The target was a DUF7793 domain-containing protein from Bacteroidota: MQSYFENDFTQYMLVDNIVHIIYKKGVIIDLQASKRIVRDRLMFQEERAYPILCDIRQLRRVDKAARDYLALEGSLLVKALAFIIEPPVTDVMTRFYLMTNHPDIPTASFREISKALAFLSRFLSLGLGTILF

The starting design was a 94-residue helical minibinder: SERDRYARRLDRFAEQLDDLIAEFREVVDDLDRRNDDREYRRLKRNFRIFARDARGMIRRSRRNIGSGDFFDYVFLVEDLIELLADLIRRLRRQ

Backbone model:
């Protein structure tokens, strides 16, 4: 299983059954970039669902078409989603995204990675924990 | 200059925000007499939150005209103004 991949916009890492997605410094995400980010995530996950930690602290902008695409297609194979944000800009971006898209999966934002991991850890055992008994 | 152009856009956004807040108050004054459902309450709350955010980003833009952060704040203000206008349209359909 691949544990690391990157494209022009993001880095992907699998750490302790959580997929980490780190947006690269200063990237601007348009529709085509958002399609590539989702496609590469799905290929990286190899048809398995994971909790996702999504670090957007260095992201510069996501345009409207990209936000709409991510809201529609971006939750496939996602058990839960935690954003890592930095006020004021990415904090407001995230609240804007969450208000306009109403994700069907458990989603929250955090300033601290440790709190995001604690949130996501509750979803690691979502079927697997049942099996292990 | 480019900064001067964005500063003028920012002033226009501040005027638009004031107009949207005034329109929000008129719409809400009318609707409060006959609407109390969850969606209506949610739209009102969201408008107030993002209007506060927009005003905060405008203040930050004005204080940071000489920095790279200025453009990031102005772009976000533009997005927030469009969102607030959309929230007004959705409120009018309540």
């Amino acid at each position: 299983m691949q544990s690391y991949f990157e494209n022009d916009f993001t880095q992907y890492m699998l750490v302790d059954n959580i997929v980490h997605i780190i947006y690269k410094k200063g990237v601007i995400i348009d529709l085509q970039a958002s399609k590539r980010i989702v496609r590469d995530r799905l290929m990286f996950q190899e048809e398995r669902a994971y909790p996702i930690l999504c670090d957007i602290r260095q992201l510069r902008r996501v345009d409207k078409a990209a936000r709409d695409y991510l809201a529609l297609e971006g939750s496939l194979l996602v058990k839960a989603l935690a954003f890592i944000i930095e006020p004021p800009v990415t904090d407001v971006m995230t609240r804007f995204y969450l208000m306009t898209n109403h994700p069907d999966i458990p989603t929250a934002s955090f300033r601290e990675i440790s709190k995001a991991l604690a949130f996501l850890s509750r979803f690691l055992s979502l079927g697997l924990g049942t099996i292990l008994f | 200059s480019e900064r001067d152009r964005y500063a003028r856009r920012l002033d226009r956004f501040a005027e638009q925000l004031d107009d949207l807040i005034a329109e929000f108050r008129e719409v809400v004054d009318d609707l409060d007499r006959r609407n109390d459902d969850r969606e209506y309450r949610r739209l009102k709350r969201n408008f107030r939150i993002f209007a506060r955010d927009a005003r905060g980003m405008i203040r930050r833009s004005r204080r940071n005209i000489g920095s790279g952060d200025f453009f990031d704040y102005v772009f976000l203000v533009e997005d927030l103004i469009e969102l607030l206008a959309d929230l007004i349209r959705r409120l009018r359909r309540q």

The site combined a largely hydrophobic helical surface (target Pro88, Val89, Val92, Phe96 and Met99) with positive charges (target Arg60, Arg61, Arg67 and Arg95). The binder met it with its second and third helices. Binding was never measured; all structures and outcomes here are computed predictions. Each variant was made from, and compared with, the best design so far, called the incumbent.

Carrying Phe50 to Gln and Arg60 to Ala, the binder was predicted to bind worse than the starting design. In helix 2, Phe50 had rested against target Arg95, Phe96 and Met99, and binder Arg60 against target Pro88. The variant could not be placed reliably, and either substitution may have cost useful packing.

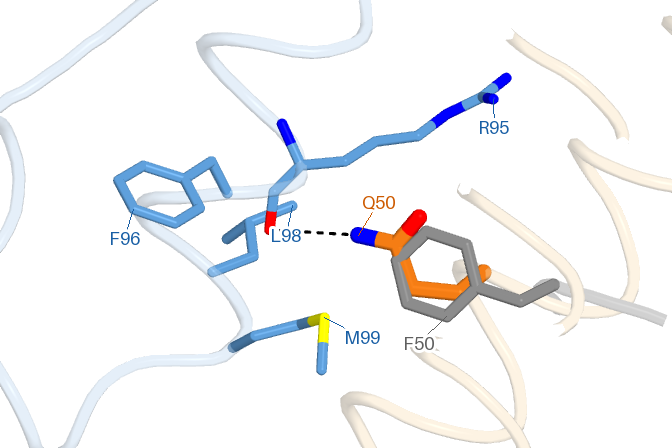
Binder Phe50 to Gln, with the old side chain gray, the new one orange, and target Arg95, Phe96, Leu98 and Met99 blue. Each close-up shows one of several predicted models, with close polar atoms joined by dashes; the description keeps to bonds found in a majority of the models.

Changing Phe75 to Gln in helix 3 loosened the predicted hold. The ring had lain against target Arg61, and no dependable pose emerged without it. Arginine offers a hydrocarbon stem as well as a charge, and a polar amide probably covered it less well.

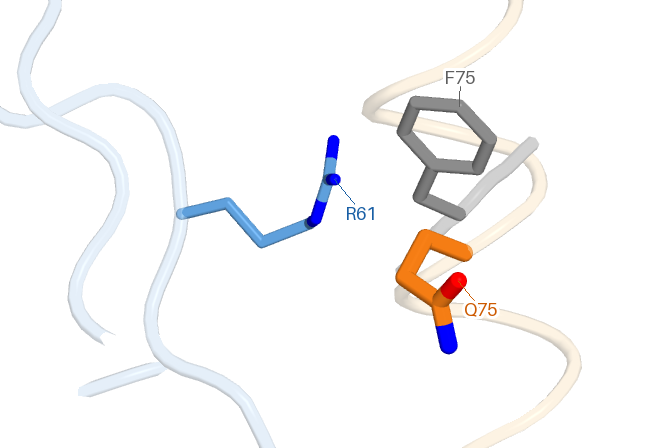
Binder Phe75 to Gln, beside target Arg61.

Together, Arg42 to Ser, Gly68 to Asp and Leu83 to Lys rendered the binder far more potent in the prediction. Ser42 gave up glancing contacts with target Met99 and His102, while Asp68, in a loop, gained a backbone hydrogen bond to target Arg60. Lys83 kept target Phe96 but left Met99, and binder Ile49 now met target Arg95 and Met99. No substitution could be credited alone, and all three passed into the new incumbent.

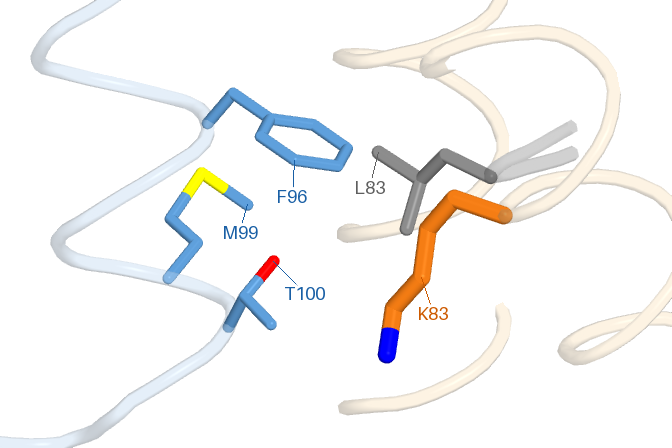
Binder Leu83 to Lys, with target Phe96, Met99 and Thr100.

There was reason to expect that Asp79 to Phe, in helix 3, would make binding far weaker. The aspartate had formed a salt bridge with target Arg67 and touched Phe96. The ring reached both, plus target Met93, but could not pair with the charge. The binder also shifted, drawing its Asn46 and Ile49 off target Met99.

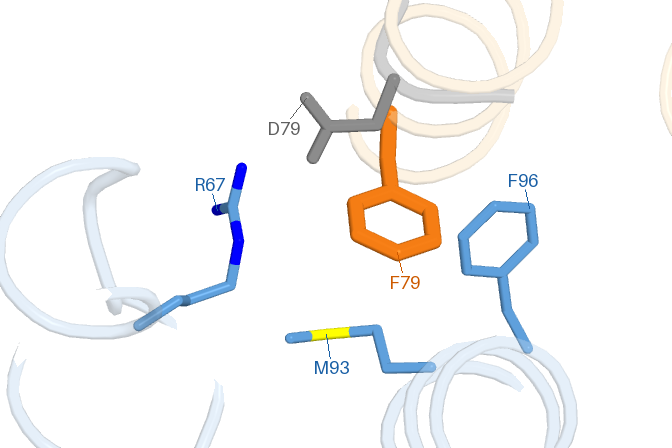
Binder Asp79 to Phe, among target Arg67, Met93 and Phe96.

Introducing Asp79 to Asn sharply lowered predicted binding and left the pose uncertain. Asparagine has nearly the shape of aspartate but is neutral, so the comparison pointed to the charge facing target Arg67 as the important property.

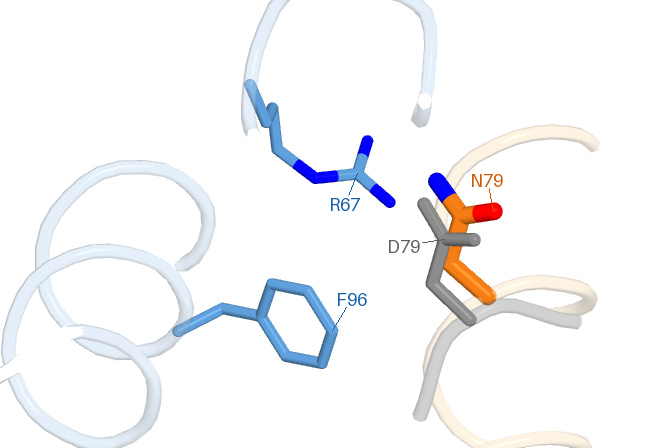
Binder Asp79 to Asn, near target Arg67 and Phe96.

With Met57 to Tyr in helix 2, the binder was predicted to bind far worse than the incumbent. Methionine had fitted against target Val89 and Val92, whereas the variant found no convincing placement. A broad, rigid ring may not have fitted where a flexible chain had.

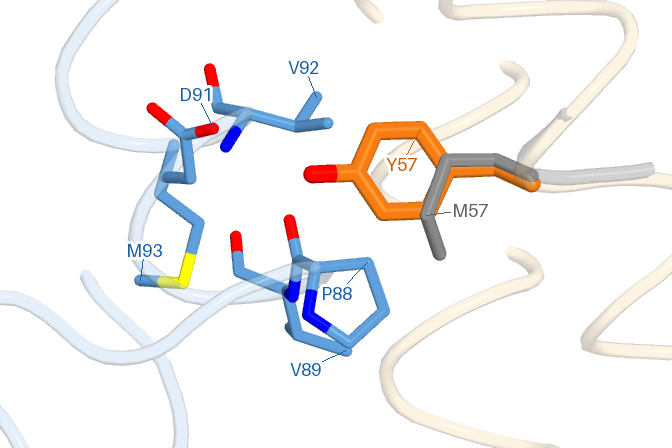
Binder Met57 to Tyr, overlaid on the earlier pose, with target Pro88, Val89, Asp91, Val92 and Met93.

Changing Ile49 to Asp and Leu80 to Lys left the modelled hold much looser, with no trustworthy pose. Ile49 had covered target Arg95 and Met99, and Leu80 had touched target Val92. Both substitutions put charges at packing positions, where shedding water would probably be costly.

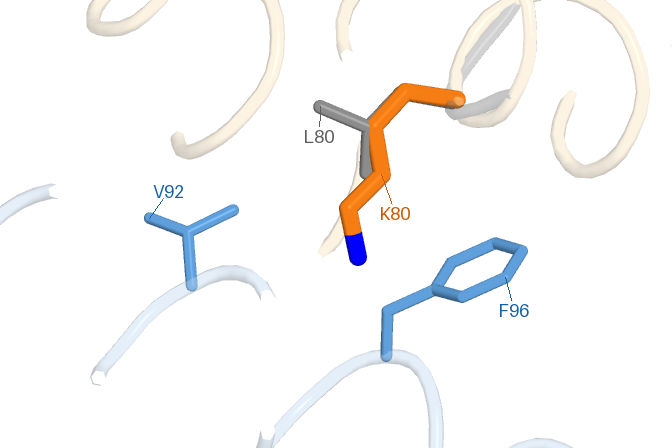
Binder Leu80 to Lys, overlaid on the earlier pose, with target Val92 and Phe96.

Asp53 to Glu, Leu76 to Met and Lys83 to Tyr greatly reduced the binder's expected potency. Asp53 had paired with target Arg95 and touched Val92, Leu76 had covered target Val92 and Met93, and Lys83 had met target Phe96. Even chemically mild exchanges alter reach and shape, but without a reliable pose the cause remained open.

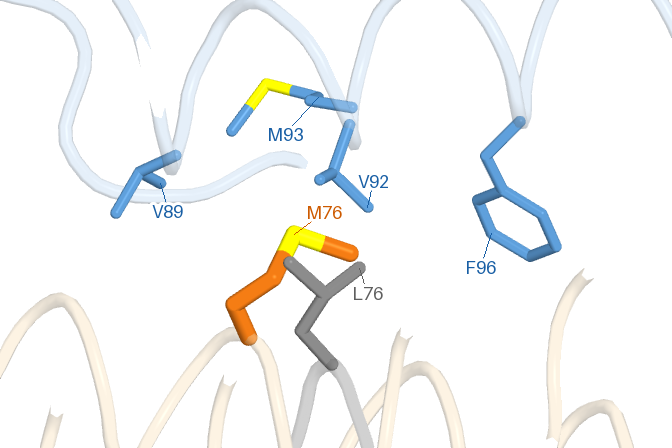
Binder Leu76 to Met, facing target Val89, Val92, Met93 and Phe96.

Binder Arg60 to Tyr was expected to make binding stronger, and this variant became the incumbent. Like the arginine, the tyrosine lay on target Pro88 and Val89, and nearby binder Met57 regained contact with that proline. Aromatic rings often stack well on proline, which may explain the gain.

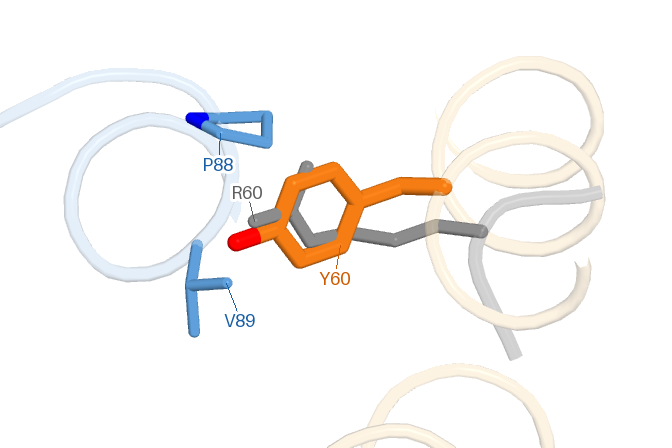
Binder Arg60 to Tyr, against target Pro88 and Val89.

Introducing Gly56 to Val and Asp72 to Phe raised predicted binding, and both were kept. Val56 grazed target Pro88, where glycine had made no steady contact. Phe72 surrendered salt bridges to target Arg60 and Arg61 but still lay against both and reached target Ile28. Binder Asp68 lost its hydrogen bond, while Asp79 gained a bridge to target Arg61. The added packing and new pairing may together have outweighed the losses.

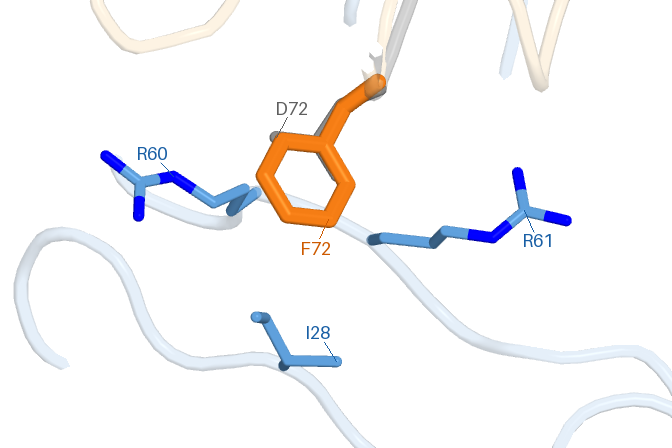
Binder Asp72 to Phe, with target Ile28, Arg60 and Arg61.

Carrying Asn46 to Leu, Phe50 to Val and Asp69 to Gln, the binder was computed to bind far worse. Leu46 and Val50 still touched target Met99, but Val50 fell short of target Phe96. Gln69 traded a salt bridge with target Arg60 for faint contacts, and binder Asp79 lost its bridge to target Arg61. Poorer charge pairing was one plausible contributor.

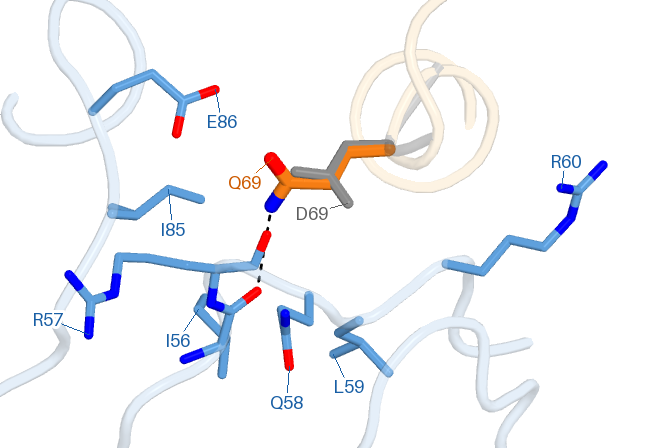
Binder Asp69 to Gln, with the old binder overlaid on the new pose, near target Ile56, Arg57, Leu59, Arg60 and Ile85.

The effect of Asp4 to Glu and Ile49 to Thr was a much looser predicted hold. Position 4, in helix 1, made no lasting target contact in either form. Thr49 retained the isoleucine's partners, target Arg95 and Met99, although binder Phe72 slipped off target Ile28. Threonine offers less nonpolar surface, but the contacts hardly explained so large a loss.

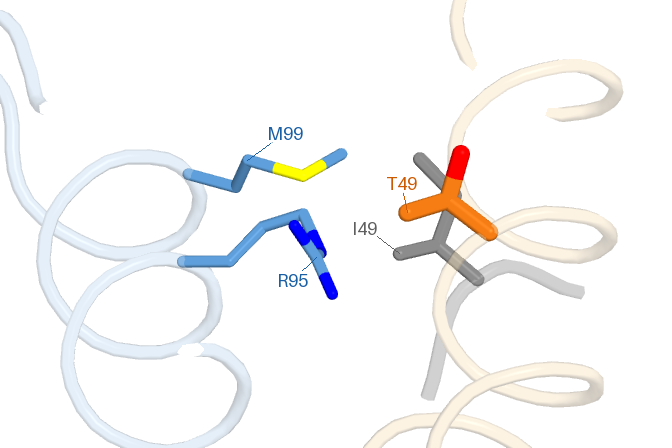
Binder Ile49 to Thr, beside target Arg95 and Met99.

Asn46 to Trp, Met57 to Ile and Phe72 to Trp rendered the modelled binder far less potent. Trp46 added target His102 to its contact with Met99, Ile57 stayed on target Pro88, Val89 and Val92, and Trp72 kept the phenylalanine's partners. These contacts did not account for the decline.

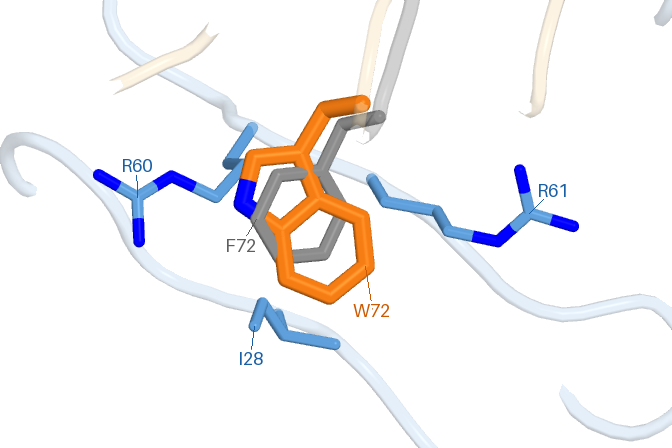
Binder Phe72 to Trp, with target Ile28, Arg60 and Arg61.

Met57 to Gln, Tyr60 to Arg and Asp79 to Leu were expected to make binding far weaker, and gave no well-defined complex. The first two placed more polar groups where the binder had covered target Pro88 and Val89. The third removed the charge paired with target Arg61 and Arg67. Earlier single substitutions suggested costs at both binder positions 60 and 79.

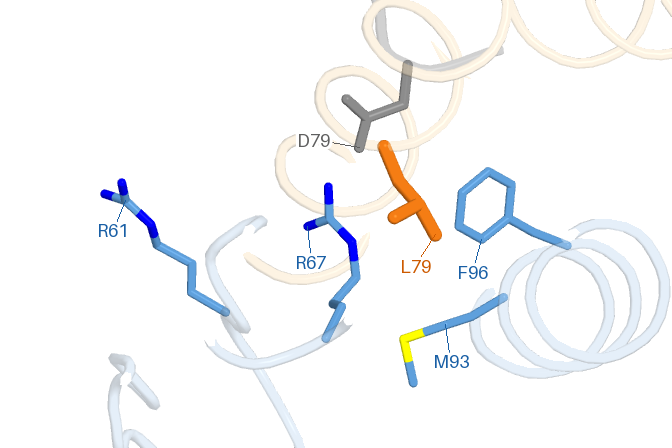
Binder Asp79 to Leu, among target Arg61, Arg67, Met93 and Phe96.

Introducing Phe50 to Ala, Phe75 to Leu and Lys83 to Leu raised predicted binding and gave a new incumbent. Ala50 left target Phe96 and only brushed Met99, while Leu75 preserved the contact with target Arg61. The restored Leu83 added target Met99 to the lysine's partners, Phe96 and Thr100. It may have compensated for the missing ring at binder position 50, although the effects were not separated.

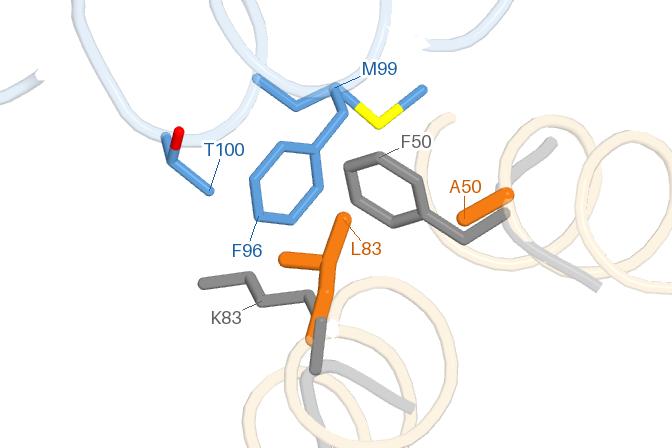
Binder Lys83 to Leu and Phe50 to Ala, with target Phe96, Met99 and Thr100.

Carrying Ala54 to Val and Leu83 to Phe, the binder was predicted to bind much like the incumbent, which was retained. Position 54 stayed clear of the target, and Phe83 met the same partners as leucine, while binder Leu80 lost target Val92. The extra bulk brought no evident benefit.

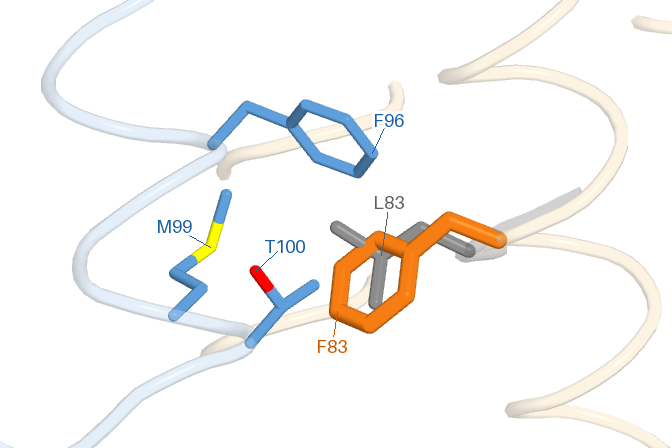
Binder Leu83 to Phe, against target Phe96, Met99 and Thr100.

Changing Asn46 to Val, Ile49 to Val and Tyr73 to Leu left the predicted hold about the same, and none was kept. Both valines stayed on target Met99, Val49 also reached target Arg95, and Leu73 took the tyrosine's place on target Val89. These nonpolar replacements apparently sufficed, even though binder Leu83 lost target Met99.

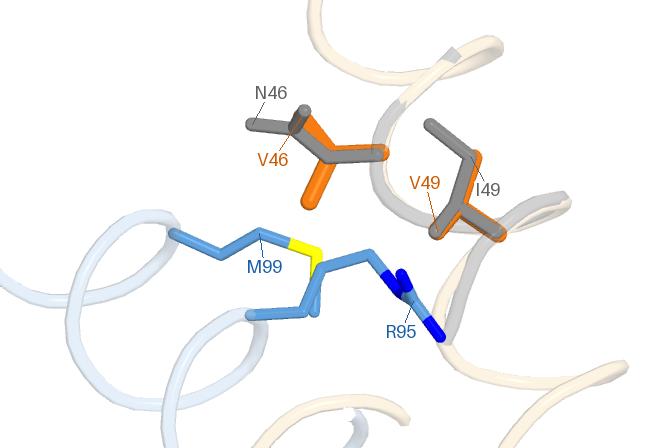
Binder Ile49 to Val and Asn46 to Val, beside target Arg95 and Met99.

Asp53 to Met, Tyr73 to Leu and Asp79 to His rendered the binder far less potent in the prediction. Leu73 remained on target Val89, and Met53 still touched target Val92 and Arg95 but without a salt bridge. His79 offered a hydrogen bond to target Arg67 in place of bridges to Arg61 and Arg67. Since Leu73 had appeared in a neutral variant, the lost carboxylates were the likelier cause.

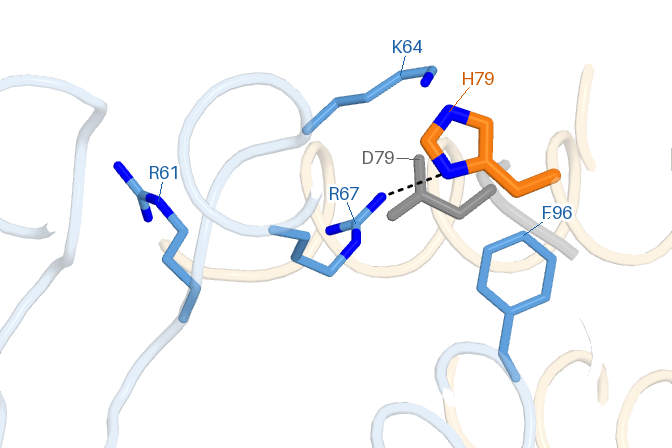
Binder Asp79 to His, with target Arg61, Lys64, Arg67 and Phe96.

The best design of the series carried Arg42 to Ser, Phe50 to Ala, Gly56 to Val, Arg60 to Tyr, Gly68 to Asp, Asp72 to Phe and Phe75 to Leu. Its interface was modelled with confidence, and it was predicted to bind far better than the start.

Its sequence was: SERDRYARRLDRFAEQLDDLIAEFREVVDDLDRRNDDREYRSLKRNFRIAARDARVMIRYSRRNIGSDDFFFYVLLVEDLIELLADLIRRLRRQ

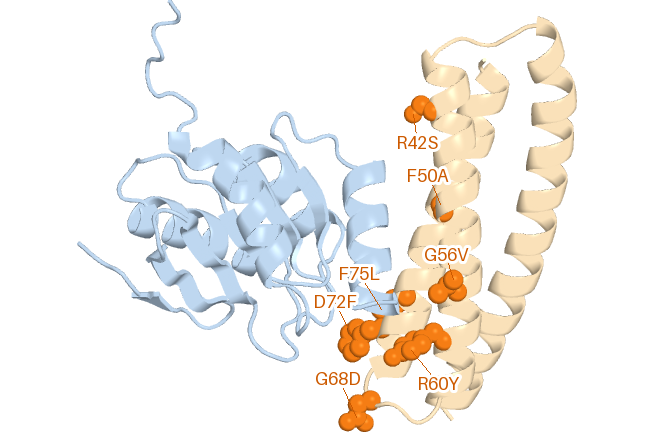
The final complex, with the target pale blue, the binder pale orange and side chains that differ from the start as orange spheres.

Overall, the predictions favored a nonpolar face with well-placed negative charges. Binder Met57 and Tyr60 covered target Pro88 and Val89, while binder Ile49, Leu76, Leu80 and Leu83 followed the target helix from Val92 to Thr100. Binder Phe72 and a nonpolar residue at 75 suited the target's loop arginines. The clearest requirement was binder Asp79, facing target Arg61 and Arg67. The bridges from binder Asp53 to target Arg95 and from binder Asp69 to target Arg60 also seemed worth keeping, though they were altered only in combinations. Binder position 50 did not need a ring in the final setting, and 73 and 83 allowed some variety. The predictions argued against neutralizing position 79, or placing tyrosine at 57 or glutamine at 75, and, less directly, against polar side chains at 49 and 80.